Minibinder variants against a stress responsive A/B barrel domain

The target was a stress responsive A/B barrel domain from Verrucomicrobiota.

Target sequence: MMLHSVYFWLDPALTEAQHLEFEAGLRALCSIDVVANGRIGIPATTPSRPVTDHSFHHALFLEFQSVDHHNAYQVHPDHDVFVKTFAPWFRTVRVYDTEFAPTV

Starting binder sequence: SGNFSKSIQKVLAKKRKEFEEMAKDYVRRERARAGRAAKTEEEANRATGAELREIAELIEAWLNI

Backbone model:
């Protein structure tokens, strides 16, 4: 099982309504059939520290049962729709793919 | 299994081409808006190299969302 984590820095000129539209797009990604579990978020209100990066606008967390499920997600039509719809708003994107340690 | 893998590669190739055209448009509009249009052939050559790197970085980022 793996976690696909994406942090988005968007156009600073976006309105609140556009940020809500972006969140709806992220929820559509979470609904893709090969996604085992999906969550979205914003920076938490933890204290500012040199190692804590609160500067992102949105985060996406998708769990996949395997790398094959992740690869199916990347070629899914809804992934294509998301990128084509929102790419003009991206400024920086950071992706972390993590394999979970075995549980008990 | 082989047909599935070949089908995925066809979809990825199509997505990469579409994202390349979008990324070209994005970078060229951003450079024009910022007033970084080249004024000499040497500047145009250097700007083209930087533009190509920006385009490649956008495509890679977009494919991996």
């Amino acid at each position: 099982m793996m976690l696909h984590s994406v942090y988005f820095w968007l156009d600073p000129a976006l309105t609140e309504a556009q940020h809500l539209e972006f969140e709806a797009g992220l929820r559509a990604l979470c609904s893709i059939d090969v996604v085992a579990n999906g969550r979205i978020g914003i920076p938490a209100t933890t204290p500012s520290r040199p190692v804590t990066d609160h500067s992102f606008h949105h985060a996406l967390f998708l769990e996949f049962q395997s790398v094959d499920h992740h690869n199916a997600y990347q070629v899914h039509p809804d992934h294509d729709v998301f990128v084509k719809t929102f790419a003009p708003w991206f400024r920086t994107v950071r992706v972390y793919d993590t394999e979970f340690a075995p549980t008990v | 299994s082989g047909n599935f893998s070949k089908s995925i590669q066809k979809v990825l190739a199509k997505k990469r081409k579409e994202f390349e055209e979008m990324a070209k448009d994005y970078v060229r509009r951003e450079r024009a808006r910022a007033g970084r249009a080249a004024k000499t052939e040497e500047e145009a050559n250097r700007a083209t190299g930087a533009e190509l790197r920006e385009i490649a970085e956008l495509i890679e980022a977009w494919l991996n969302i």

All structures and changes in binding described here were computed by a prediction model, and none was measured in the lab.

The double mutant Lys15Ser/Trp62Met was predicted to be strongly deleterious relative to the template, meaning the best design so far, here the starting binder. Lys15, in the binder's first helix, had hydrogen-bonded to target His79 and the Gln74 backbone and rested against Asp80. Trp62, in its second helix, had covered target Val83, Ala87 and Phe90. The mutant could not be placed reliably on the target. Serine probably lacked the reach and methionine the breadth of the original side chains, but their effects could not be separated.

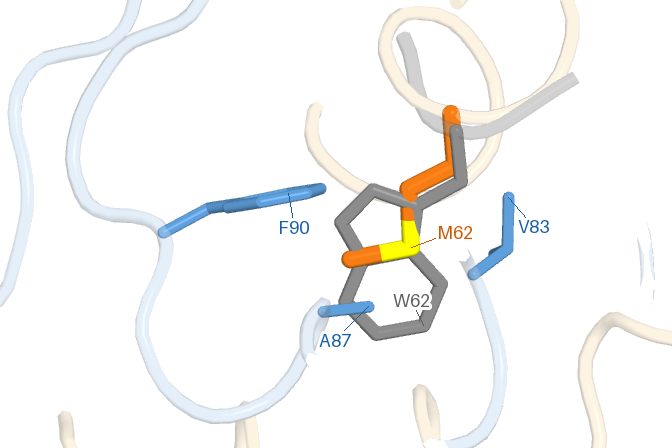
Trp62Met, with the old side chain in gray, the new one in orange, and target Val83, Ala87 and Phe90 in blue. Each close-up shows one of several predicted models, with close polar atoms joined by dashes; the text follows the consensus of the predictions, so the two can differ.

Tyr26Met, in the first helix, was predicted to be neutral. Tyrosine's hydrogen bonds to target Arg91 and the Phe90 backbone gave way to packing against target Ala87 and Pro88, which may have compensated. The template kept Tyr26.

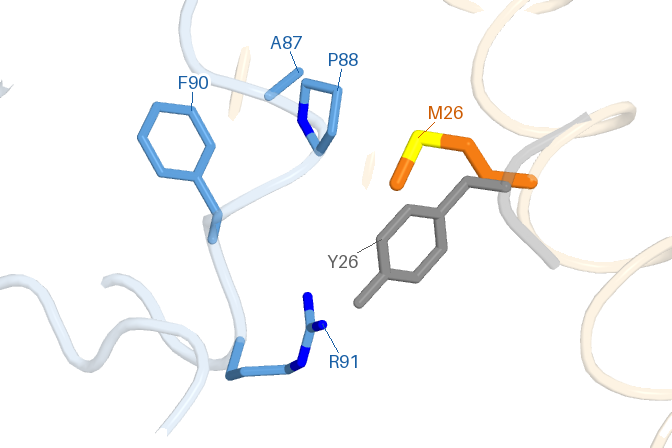
Tyr26Met beside target Ala87, Pro88, Phe90 and Arg91.

Leu12Trp/Trp62Tyr was less likely to bind, by the model. Leu12, in the first helix, had sat against target Val75, and Trp62 on the hydrophobic patch around target Ala87. No dependable pose emerged, so crowding at position 12 and poorer coverage at position 62 remained only possible explanations.

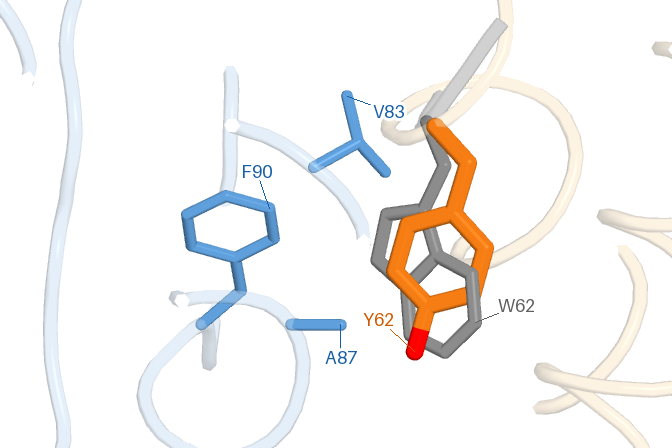
Trp62Tyr with target Val83, Ala87 and Phe90.

Leu63Thr, near the end of the second helix, was expected to hurt. Leu63 had hydrogen-bonded to target Gln74 through its backbone, which threonine could also do, so that contact did not explain the result. The mutant's placement was uncertain; a polar, beta-branched residue may have unsettled the helix end.

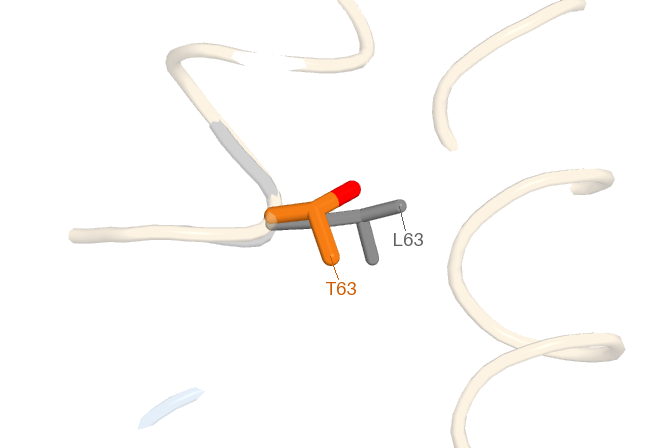
Leu63Thr, with no target residue near enough to draw.

Asn3Gln/Gly49Pro left the binder about as likely to bind, by the model, and was not kept. Neither position 3, in the N-terminal loop, nor position 49, in the second helix, touched the target consistently before or after. Proline often disrupts helices, but the pair showed no net cost.

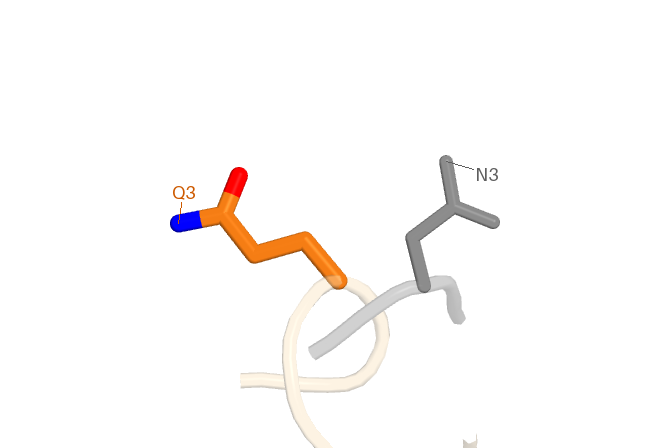
Asn3Gln, with the old binder overlaid on the new pose and no target residue near enough to draw.

Phe19Val/Met22Ala was expected to hurt badly. From the first helix, Phe19 had lain against target Val83 and Lys84, and Met22 against that same lysine. The model found no convincing complex for the mutant. Shortening both side chains probably removed much of the packing along this target helix.

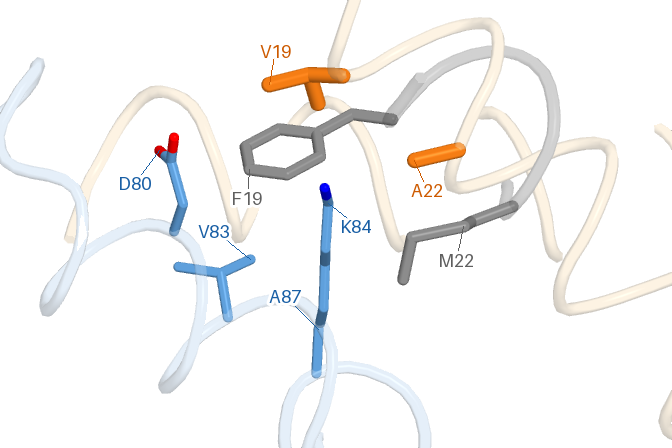
Phe19Val/Met22Ala with target Asp80, Val83, Lys84 and Ala87.

Glu18Tyr/Ile65Tyr was far less likely to bind, by the model. Glu18, in the first helix, had formed a salt bridge with target Lys84, though it also lay near the like-charged Asp80. The C-terminal Ile65 had nestled among target Phe8, Phe82, Phe90 and Val93, its backbone hydrogen-bonded to target His4 and Tyr73. With no reliable pose to inspect, the lost charge pair, an overfilled pocket or both could have been responsible.

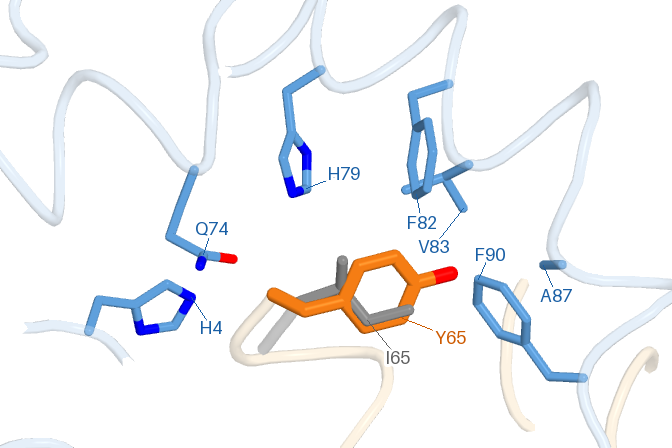
Ile65Tyr with target His4, Gln74, His79, Phe82, Val83, Ala87 and Phe90.

Phe19Tyr was predicted to be beneficial. The ring stayed against target Val83 and Lys84, while the added hydroxyl hydrogen-bonded to target Asp80. Tyrosine appeared to suit a spot where nonpolar surface borders a carboxylate, gaining a polar partner without giving up packing. This mutant became the template.

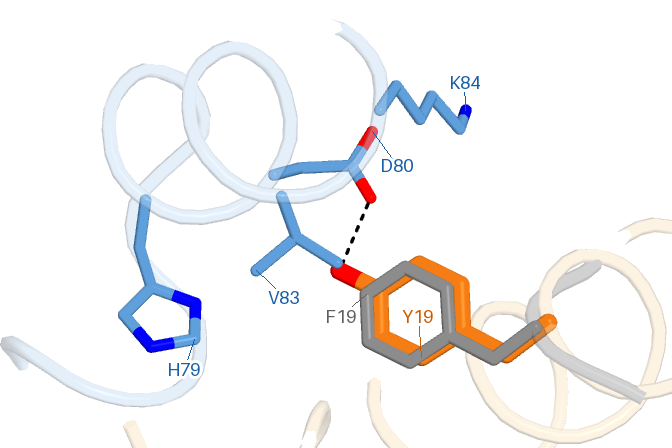
Phe19Tyr beside target His79, Asp80, Val83 and Lys84.

Phe4Tyr/Ile8Glu was expected to help. In the N-terminal loop, Phe4 had made no lasting contact, whereas Tyr4 leaned on target Asn71. Glu8, in the first helix, kept isoleucine's contact with target Val75 and also reached Asn71. Meanwhile, binder Leu63 and Asn64 lost their hydrogen bonds to target Gln74. More polar side chains may have suited this polar edge of the site, though neither mutation was tested alone. Both were carried forward.

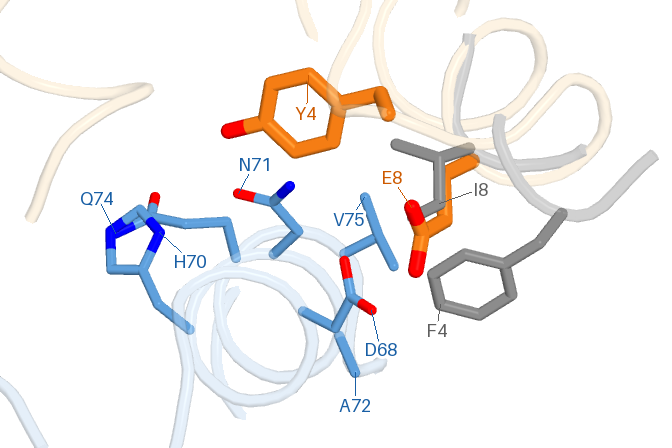
Phe4Tyr/Ile8Glu with target Asp68, His70, Asn71, Ala72, Gln74 and Val75.

On this template, Leu12Phe was predicted to be deleterious. Phenylalanine retained the contact with target Val75 and added one with Gln74, so the contacts alone did not account for the decline. Together with the earlier mutant containing Leu12Trp, it suggested that aromatic bulk fitted poorly here.

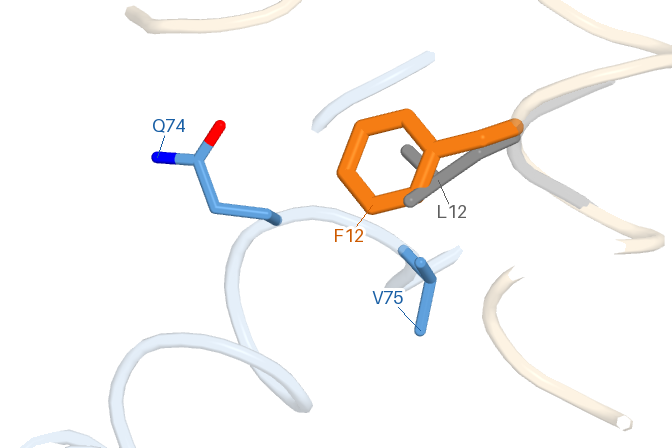
Leu12Phe next to target Gln74 and Val75.

Tyr19Ile made binding less likely, by the model. Isoleucine only grazed target Val83, giving up the hydrogen bond to Asp80 and the packing against Lys84. Binder Trp62 also lost touch with target Val83, while binder Met22 picked up target Pro88. A short, branched side chain seemed unable to span the space the ring had filled.

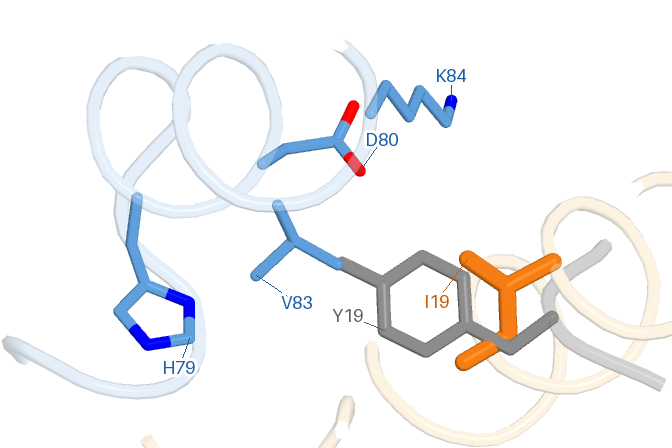
Tyr19Ile with target His79, Asp80, Val83 and Lys84.

Glu54Arg/Ile59Val, both in the second helix, was more likely to bind, by the model. Neither original residue had engaged the target consistently. Arg54 only brushed target Arg91, Val59 still had no regular partner, and binder Tyr4 gained a contact with target Gln74. These contacts offered no clear explanation, and the effect may have been indirect. Both mutations entered the template.

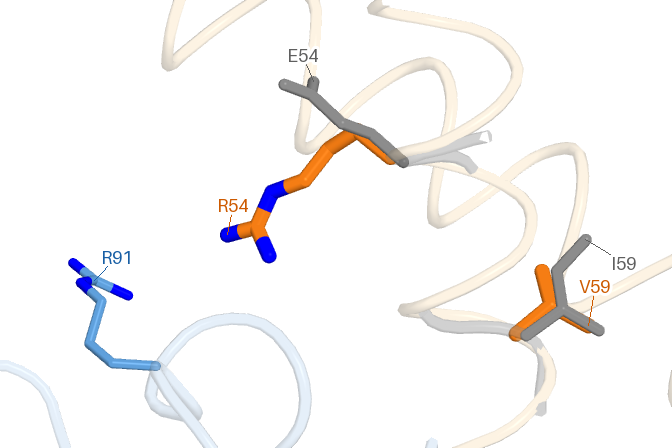
Glu54Arg/Ile59Val with target Arg91.

Tyr19Arg/Trp62Leu was predicted to be strongly deleterious. Arg19 formed a salt bridge with target Asp80 and still met Val83, but no longer Lys84, while Leu62 touched the same residues as tryptophan had. Binder Lys15 also paired with target Asp80, losing its hydrogen bonds to Gln74 and His79, and binder Tyr4 left target Gln74. New hydrogen bonds joined binder Asn3 to target Asn71 and binder Arg54 to the target Arg91 backbone. The added polar contacts apparently could not make up for the missing rings and the lost bonds.

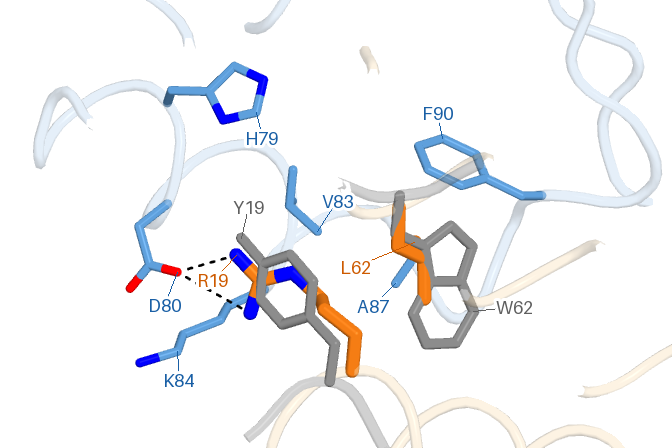
Tyr19Arg/Trp62Leu with target His79, Asp80, Val83, Lys84, Ala87 and Phe90.

Lys15Tyr was expected neither to help nor to hurt. Tyrosine gave up lysine's hydrogen bonds to target Gln74 and His79, but bonded to the Val75 backbone and lay against Val75 and Asp80. Binder Lys14 also came near the like-charged target Lys84. The exchange seemed roughly even, and the template kept Lys15.

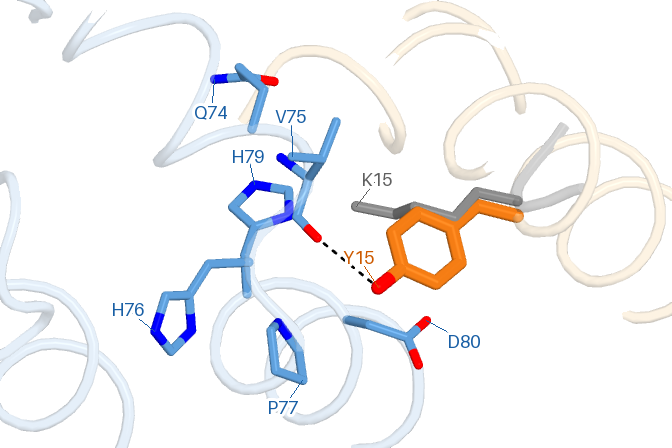
Lys15Tyr with target Gln74, Val75, His76, Pro77, His79 and Asp80.

Ala61Tyr/Leu63Ala, in the second helix, was expected to hurt. Where Ala61 had only skimmed target Val93, Tyr61 pressed against Thr92 and Val93 and hydrogen-bonded to Thr92. Position 63 stayed in marginal contact with target Gln74 and His79. Binder Ile65 gained target Val6 and Val83, and binder Arg54 bonded to the backbone of target Arg91, but binder Tyr26 lost its bond to that arginine. The contacts did not readily explain the outcome. Since Leu63Thr had also fared poorly, leucine may have supported the binder's own structure, although Tyr61 could not be ruled out.

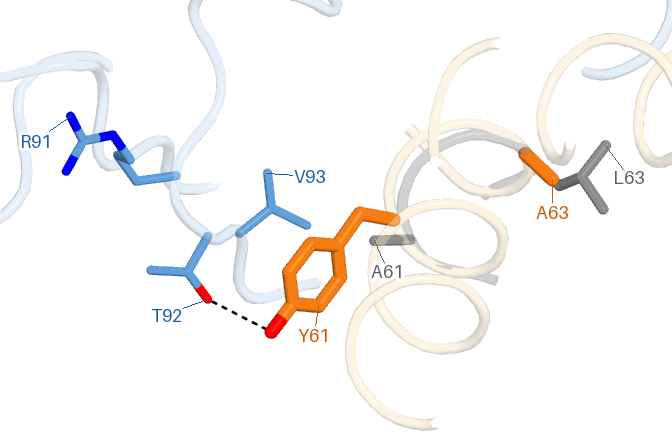
Ala61Tyr/Leu63Ala beside target Arg91, Thr92 and Val93.

With Ile65Gln, the binder was far less likely to bind, by the model. Isoleucine had occupied the pocket lined by target Phe8, Phe82, Phe90 and Val93, and the mutant had no well-defined position on the target. Burying a polar amide there was probably costly. The earlier mutant containing Ile65Tyr was also consistent with a preference for a compact, nonpolar side chain.

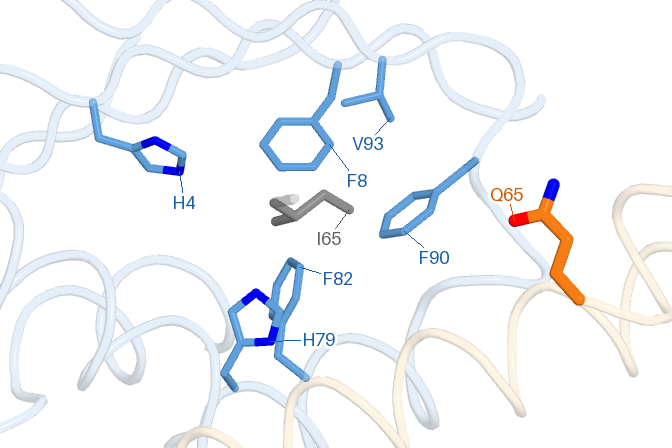
Ile65Gln, overlaid on the earlier design's pose, with target His4, Phe8, His79, Phe82, Phe90 and Val93.

The best design overall was Phe4Tyr/Ile8Glu/Phe19Tyr/Glu54Arg/Ile59Val. By the model, it was far more likely to bind than the starting binder, and its interface was predicted with confidence.

Final binder sequence: SGNYSKSEQKVLAKKRKEYEEMAKDYVRRERARAGRAAKTEEEANRATGAELRRIAELVEAWLNI

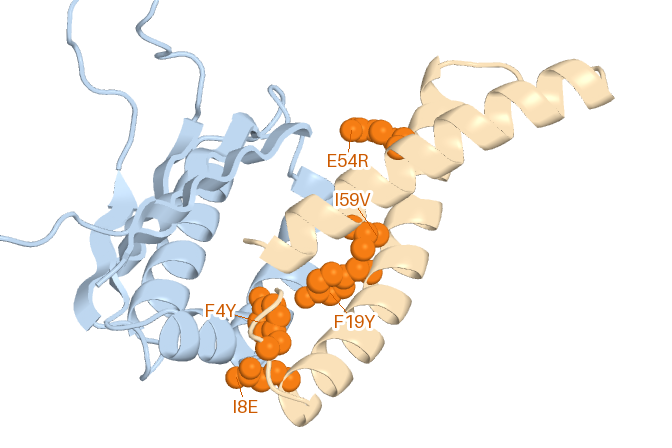
The whole final complex, with the target in pale blue, the binder in pale orange, and side chains that differ from the start as orange spheres.

Overall, the predictions favored a binder anchored by Ile65 in the target's phenylalanine-rich pocket and by Tyr19, whose ring covered target Val83 and Lys84 while its hydroxyl reached Asp80. They also favored keeping Trp62 over target Val83, Ala87 and Phe90, and Glu18 and Met22 at target Lys84, though these were changed only in double mutants. Leucine was preferred at binder position 12, against target Val75, and at position 63, despite its slight contact. Binder Tyr4 with Glu8, near target Asn71, and Arg54 with Val59 were favored as pairs.

Binder positions 15 and 26 accepted tyrosine and methionine respectively, large side chains that found alternative contacts. The predictions argued against a polar residue at position 65, aromatic bulk at position 12 and loss of the ring at position 19, and they did not reward extra contacts in themselves.